Researcher: The target is a DUF3850 domain-containing protein: MCTVHELKIGPMFFSEVLSGNKKAEFRINDREFKCGDFLMLREWEGEYTGNQFIVRITHILEVSNLVSDCSNWVMLSIEPINDQSASVKG

The starting binder is an antibody Fv: VH: QVQLVQSGAEVKKPGASVKVSCKASGYTFTTYPINWVRQAPRQGLEWMGMIRLKSGTTRYAQKFKDRVTMTRDTSTSTVYMELSSLRSEDTAVYYCAREGTYEGFPIPFGYWGQGTLVTVSS VL: DIVMTQTPLSLSVTPGQPASISCRSSESLNSELRALLLYWYLHKPGQPPQLLIYLASHRFSGVPDRFSGSGSGTDFTLKISRVEAEDVGVYYCMQQILYLSTFGGGTKVEIK

The two are predicted to dock like this:
């Protein structure tokens, strides 16, 4: 079962994800992120801009195992998807 | 709790302008953009554009770009859509809409106003 | 601009029989976006449009399981396994790419 997680993202980073330059998200794991889940990245500039983009989580690194002051932080490896049809299950 | 309440029906002559209001309540007004969608009997649903309510930034569908103006008044939590140089084919029900959320997904047009009928006739 | 083409334009269905509505976009993805968000709405006279399907295949809250969405790329389908009298209205596919929302031309569903 794949879950979609909504996340806010600033315009500069949104642009880099959209272009394919940014391939990772550094986040507090306040949700149960799992490989195969999706991120709905929503551009935020003090308000939602109306731009959004869906990416898939391909790998999760538990950062707290590497840096003592990063409790519950994860690095999410992400890739865009070309098709958002029937394979997305909530 | 989220509500979008629109102004009443209007009858206009060709060449005139119409300004439809949409008053939002039940949430922080500036967080989400407001979209405008119309339904004409012969054309179906058409997205007209959107306005970001904190910045006032607008984006318009190309078809309406030269005739539509969207504004807001944050002090009254009200959004306005003005369509100028009206034609008979602009006869339609005009809706304001805000995105919703369902199981963590943003849902385009999850909340709709009740609609405002604009009739353009000579 | 992206064009969403629906077929058929209208459909008369005997109650209890299946119905199928197709939606095709003029572009699968532009090279910069890489994703296509697709939704299905039902519009009944005198009411605002109501969402049926989001993300091509997920049923919205309260939507009966006789409705199903499928498809990928440029081609998407809404199926109603058994049409009921309450299902009459105009069905629209809609895609959203960034801030842009584009509706299909609509498919009117009637009961024979």
């Amino acid at each position: 079962m794949c879950t979609v997680h909504e996340l806010k993202i600033g315009p500069m980073f949104f642009s880099e994800v959209l272009s394919g330059n940014k391939k990772a998200e550094f986040r507090i794991n306040d949700r149960e992120f799992k490989c195969g889940d999706f991120l709905m990245l929503r551009e935020w500039e003090g308000e939602y801009t109306g731009n959004q983009f869906i990416v898939r989580i391909t790998h999760i690194l538990e950062v707290s195992n590497l840096v003592s002051d990063c409790s519950n932080w994860v690095m999410l490896s992400i890739e865009p998807i070309n098709d958002q049809s029937a394979s997305v299950k909530g | 709790q989220v509500q979008l309440v629109q102004s009443g029906a209007e009858v206009k002559k060709p060449g005139a302008s119409v300004k439809v209001s949409c008053k939002a309540s039940g949430y922080t007004f500036t967080t989400y953009p407001i979209n405008w969608v119309r339904q004409a009997p012969r054309q179906g649903l058409e997205w007209m554009g959107m306005i970001r309510l904190k910045s006032g930034t607008t984006r318009y569908a190309q078809k309406f770009k030269d005739r539509v103006t969207m504004t807001r008044d944050t002090s009254t939590s009200t959004v306005y859509m003005e369509l100028s140089s009206l034609r008979s084919e602009d006869t339609a029900v005009y809706y304001c809409a805000r995105e919703g959320t369902y199981e963590g997904f943003p849902i385009p047009f999850g909340y709709w106003g009740q609609g405002t009928l604009v009739t353009v006739s000579s | 601009d992206i064009v969403m083409t629906q077929t058929p334009l209208s459909l008369s269905v005997t109650p209890g029989q299946p119905a199928s509505i197709s939606c095709r976009s003029s572009e699968s993805l532009n090279s910069e976006l890489r994703a296509l968000l697709l939704y299905w709405y039902l519009h009944k006279p005198g009411q605002p449009p109501q969402l049926l399907i989001y993300l091509a295949s997920h049923r919205f809250s309260g939507v009966p399981d006789r409705f199903s969405g499928s498809g990928s790329g440029t081609d998407f389908t809404l199926k109603i396994s058994r049409v009921e009298a309450e299902d009459v209205g105009v069905y629209y596919c809609m895609q959203q790419i960034l801030y842009l929302s584009t509706f299909g031309g609509g498919t009117k569903v009637e009961i024979k």

Where do they meet?

Modeller: Numbering sequentially along each chain, the heavy chain holds the target's acidic loop, W44 to G50, and nearby target R42. The light chain reaches target F14, N51, Q52 and the C-terminal tail. Every structure and outcome here is a computed view of the interface, not a laboratory measurement.

Researcher: What's the predicted binding outcome of heavy T30->F + heavy E99->Y + light R34->Y?

Modeller: A large reduction, so the start remains the current lead. The mutant cannot be placed reliably on the target. Heavy T30 and light R34 only graze the target in the lead, whereas heavy E99 forms a salt bridge with target R42. Losing that charge pair is a plausible cause, though it isn't isolated.

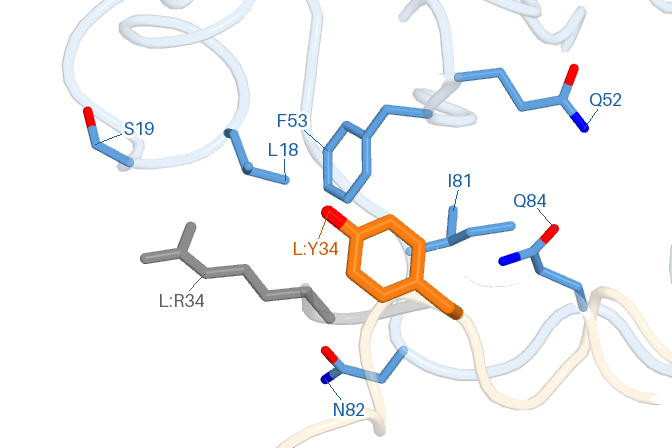
Light R34->Y overlaid on the lead's pose near target L18, F53 and I81, with the old side chain gray, the new orange and target residues blue. In every panel, a dashed line is a polar contact in that particular model; the description keeps to bonds found in a majority of the models.

Researcher: What's heavy F105->I likely to do to binding?

Modeller: Likely enhance it, and this becomes the current lead. In CDR-H3, phenylalanine rests against target V4; isoleucine only brushes it, and the pose shifts. A smaller hydrophobic side chain may let the loop settle better, but the contacts alone don't explain the gain.

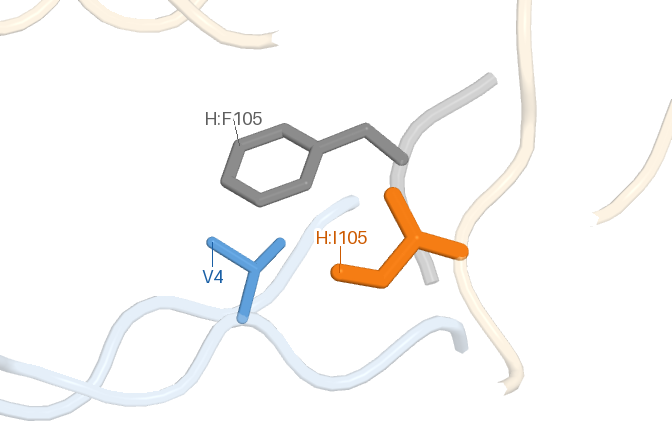
Heavy F105->I beside target V4.

Researcher: Describe the change in predicted affinity from heavy E103->K + light S31->P + light H58->N.

Modeller: Predicted affinity rises, and all three carry forward. The pose shifts again. Heavy K103 reaches target G90, where glutamate had no lasting partner. Light 58 trades packing against target M1 for a glancing touch on target V88, and light 31 stays unengaged. Lysine's reach may help, but the credit can't be divided.

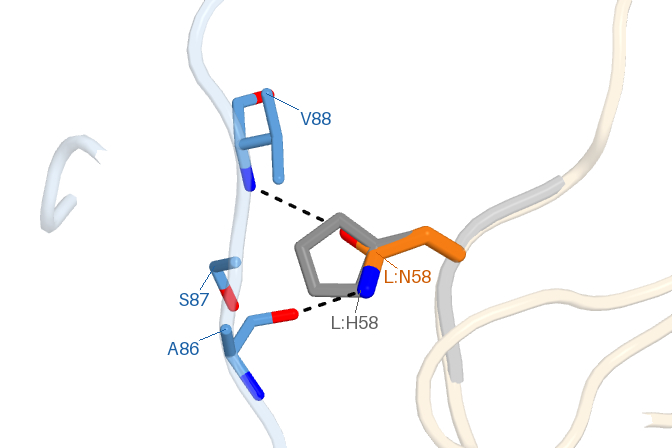
Light H58->N near target A86, S87 and V88, with the old binder overlaid on the new pose.

Researcher: True or false: heavy R52->E + heavy E99->Y + light L98->K would cost some binding.

Modeller: True, a large loss is predicted, with no dependable pose. In the current lead, which stays, heavy R52 pairs with target E45 and E47, heavy E99 with target R42, and light L98 nestles against target F14, L18 and N51. Charge repulsion, a missing salt bridge and a charge in a hydrophobic patch could each contribute.

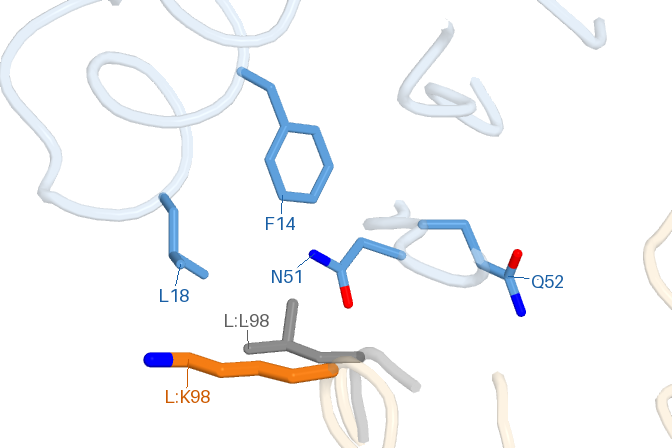
Light L98->K overlaid on the lead's pose near target F14, L18, N51 and Q52.

Researcher: So if I introduce heavy Y32->N + heavy S55->R + light P31->E, does binding go down?

Modeller: Yes, predicted binding drops steeply, and no trustworthy pose emerges. In the lead, heavy Y32 lies against target Y48, heavy S55 hydrogen-bonds to target E47, and light P31 has no regular partner. The mutant may suffer from lost aromatic packing, or from arginine crowding a spot suited to serine.

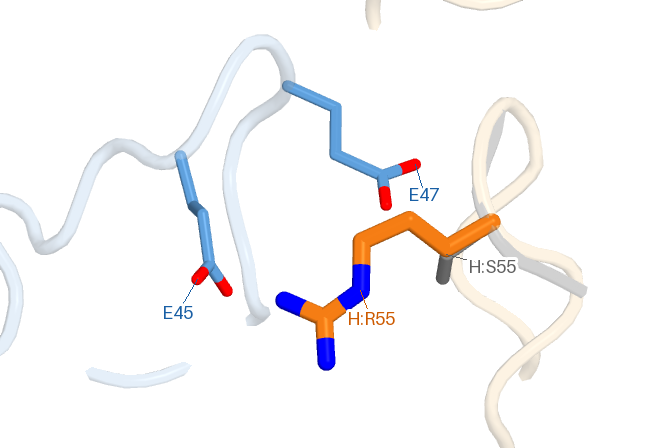
Heavy S55->R overlaid on the lead's pose near target E45 and E47.

Researcher: How would you characterise the impact of heavy R52->G + light L98->N on the bound state?

Modeller: The modelled bound state is strongly destabilised, and the pose is different. Glycine gives up the salt bridges to target E45 and E47. Light N98 leaves target F14 and L18, instead lying against target Q52 and bonding to the backbone of target Q52 and S87. Those polar contacts apparently don't compensate.

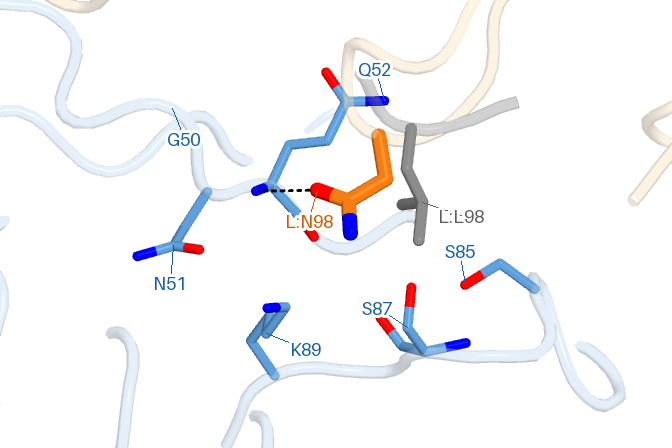
Light L98->N near target N51, Q52 and S87, with the old binder overlaid on the new pose.

Researcher: What's the expected binding outcome of light L37->I + light Y99->W?

Modeller: An improvement, and both join the current lead. Light I37 eases off target M40, skimming it and target Q52. Light W99 keeps the backbone hydrogen bonds to target G50 and N51. Elsewhere, heavy I105 now meets target M40, heavy P106 meets target Q52, and light R34 bonds to the backbone of target L18, so the benefit may be indirect.

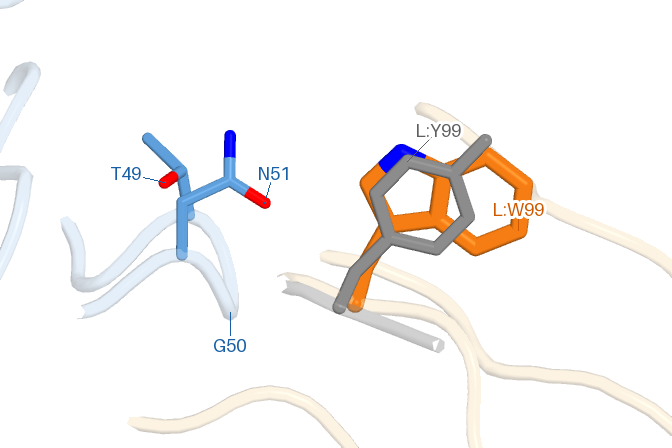
Light Y99->W beside target T49, G50 and N51.

Researcher: What's heavy K103->H likely to do to binding?

Modeller: Likely diminish it, so lysine stays. From CDR-H3, lysine lies along target V88 and G90, while histidine finds no stable contact. The pose shifts, exchanging the contacts just gained for others. Histidine, shorter and mostly neutral, seems less able to hold the target's tail.

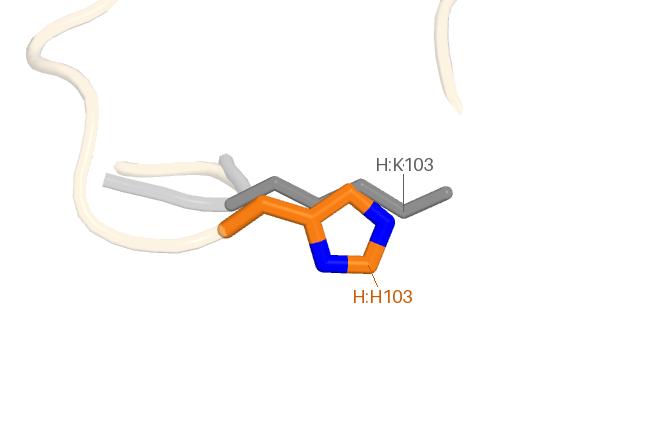
Heavy K103->H, with the old binder overlaid on the new pose and no target residue close enough to draw.

Researcher: Describe the change in predicted affinity from heavy P106->S.

Modeller: Predicted affinity holds about steady, and the current lead keeps proline. Its ring sits against target M40, R42 and Q52. Serine retains the contact with target R42 and adds a backbone hydrogen bond to target E6, while light-chain bonds to target L18 and Q84 disappear. Gains and losses may roughly cancel.

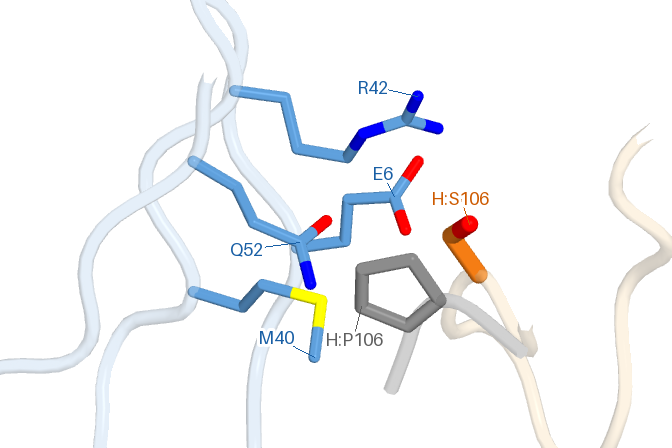
Heavy P106->S among target E6, M40, R42 and Q52.

Researcher: True or false: heavy M50->Q + heavy R52->Q would cost some binding.

Modeller: True, predicted binding weakens. Heavy 50 only grazes target T49 and G50 either way. Heavy Q52 still lies against target E47 and T49, but a hydrogen bond to target E47 replaces the salt bridges, and the pose shifts. A neutral amide is probably only a partial substitute beside this acidic loop.

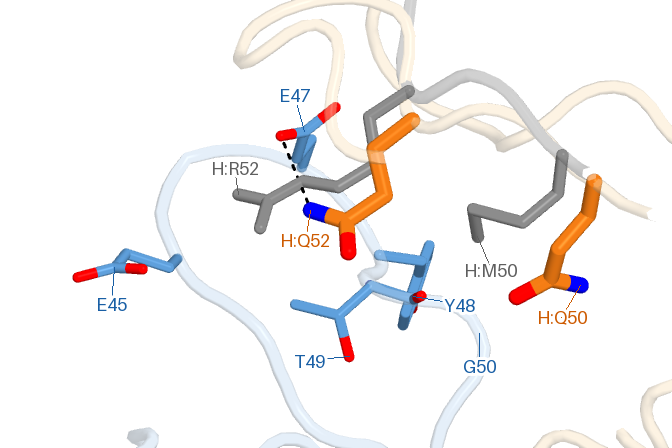
Heavy M50->Q + heavy R52->Q near target E45, E47, T49 and G50.

Researcher: If I introduce heavy L53->K + heavy K103->T + light A56->K, does binding go down?

Modeller: Yes, it is predicted to drop. Heavy 53 keeps its backbone bond to target E47, but heavy T103 loses target V88 and G90, and light K56 loses alanine's contact with target S85. A looser hold on the tail is a reasonable explanation, though no single mutation can be blamed.

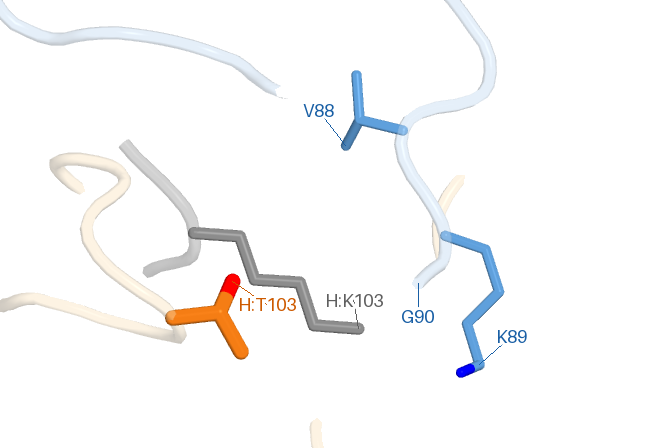
Heavy K103->T near target V88, K89 and G90.

Researcher: How would you characterise the impact of light N58->H on the bound state?

Modeller: The computed bound state is destabilised. This CDR-L2 asparagine hydrogen-bonds to the backbone of target A86 and V88. With histidine restored, those bonds vanish, the pose moves and heavy K103 also releases the tail. The compact amide seems better shaped for that stretch of backbone.

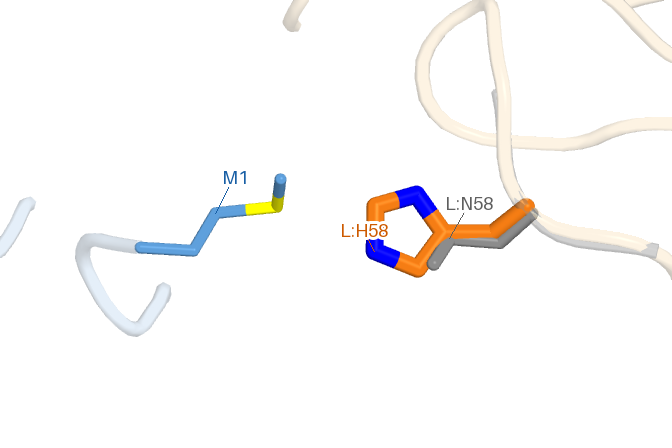
Light N58->H near target M1, with the old binder overlaid on the new pose.

Researcher: What's the predicted binding outcome of light L36->Q + light N58->D?

Modeller: A reduction. Light 36 loses its packing against target Q84, light 58 loses its bonds to the tail, and the pose shifts. Aspartate matches asparagine in size, but its side chain cannot donate a hydrogen bond. That may matter, although the leucine's removal could too.

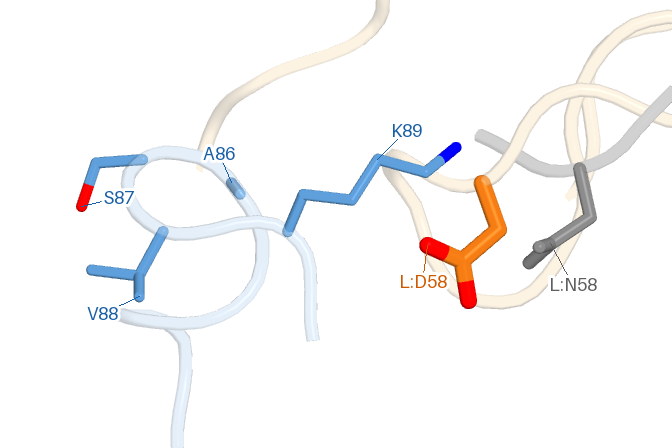
Light N58->D beside target A86, S87, V88 and K89.

Researcher: What's heavy R52->G alone likely to do to binding?

Modeller: Likely diminish it greatly. The CDR-H2 salt bridges to target E45 and E47 give way to a faint touch on the latter, and the shifted pose pulls heavy K103 off the tail. This isolates the arginine, and suggests its charge and reach anchor the interface, consistent with the glutamate and glutamine mutants.

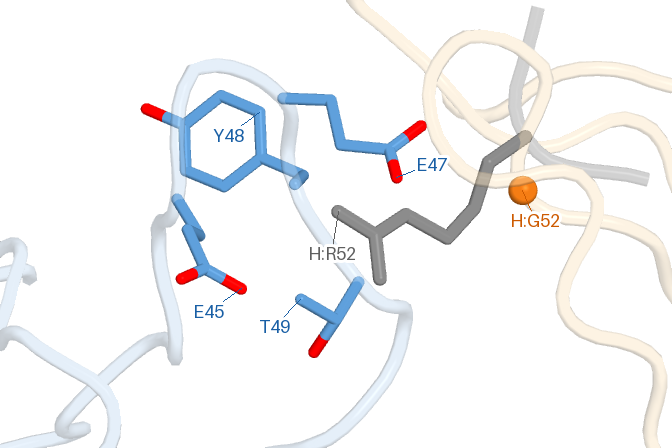
Heavy R52->G beside target E45, E47, Y48 and T49.

Researcher: Describe the change in predicted affinity from heavy P33->Y + light R34->K.

Modeller: Predicted affinity falls sharply. Heavy Y33 keeps contact with target Y48 and adds target G50, but the pose shifts. Light K34 loses arginine's bond to the backbone of target L18 and its packing against target L18 and F53. Tyrosine's bulk may displace CDR-H1, or lysine may poorly mimic arginine's flat guanidinium group.

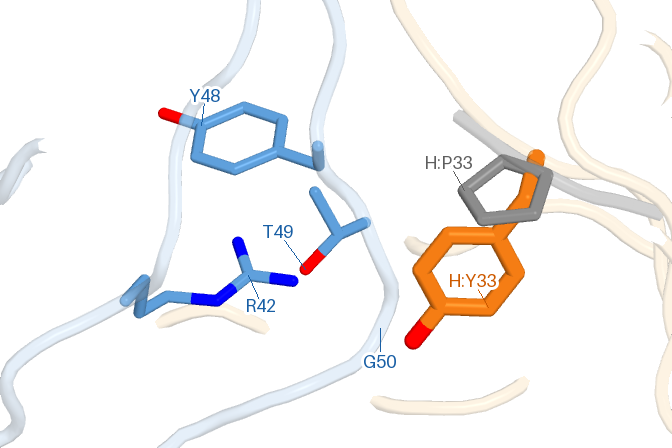
Heavy P33->Y near target R42, Y48, T49 and G50.

Researcher: Which design ranks highest overall?

Modeller: The one carrying heavy E103->K + heavy F105->I + light S31->P + light L37->I + light H58->N + light Y99->W. Its predicted binding is far better than the start's, and its interface is confidently modelled. Its sequence is: VH: QVQLVQSGAEVKKPGASVKVSCKASGYTFTTYPINWVRQAPRQGLEWMGMIRLKSGTTRYAQKFKDRVTMTRDTSTSTVYMELSSLRSEDTAVYYCAREGTYKGIPIPFGYWGQGTLVTVSS VL: DIVMTQTPLSLSVTPGQPASISCRSSESLNPELRALILYWYLHKPGQPPQLLIYLASNRFSGVPDRFSGSGSGTDFTLKISRVEAEDVGVYYCMQQILWLSTFGGGTKVEIK

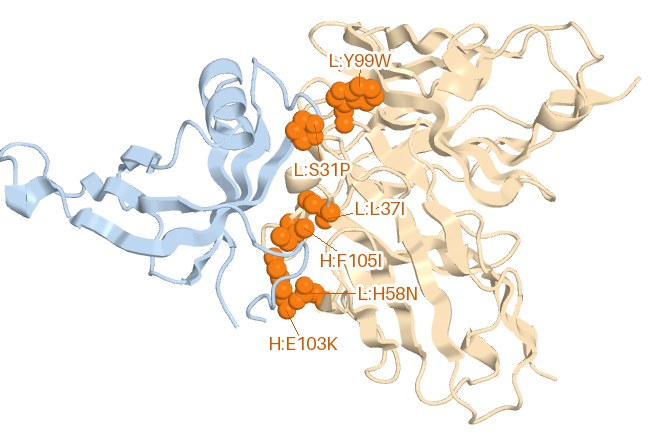
The final complex, with the target pale blue, the binder pale orange and side chains that differ from the start as orange spheres.

Researcher: What does this target want from a binder?

Modeller: At the acidic loop, the predictions favor arginine at heavy 52 facing target E45 and E47. At the tail, they favor a long lysine at heavy 103 and a neutral, hydrogen-bonding asparagine at light 58. Near target V4 and M40, they prefer isoleucine to phenylalanine at heavy 105, while heavy 106 accepts proline or serine.

With less certainty, because the mutations come in groups, they favor heavy E99 opposite target R42, heavy Y32 and P33 against target Y48, and a small polar heavy S55. The same goes for light L98 and R34 around the hydrophobic target residues F14, L18 and F53, and for light I37 together with light W99.

They argue against removing or reversing the salt-bridge charges, making light 98 polar, and shortening heavy 103, even when a shifted pose offers new contacts in exchange.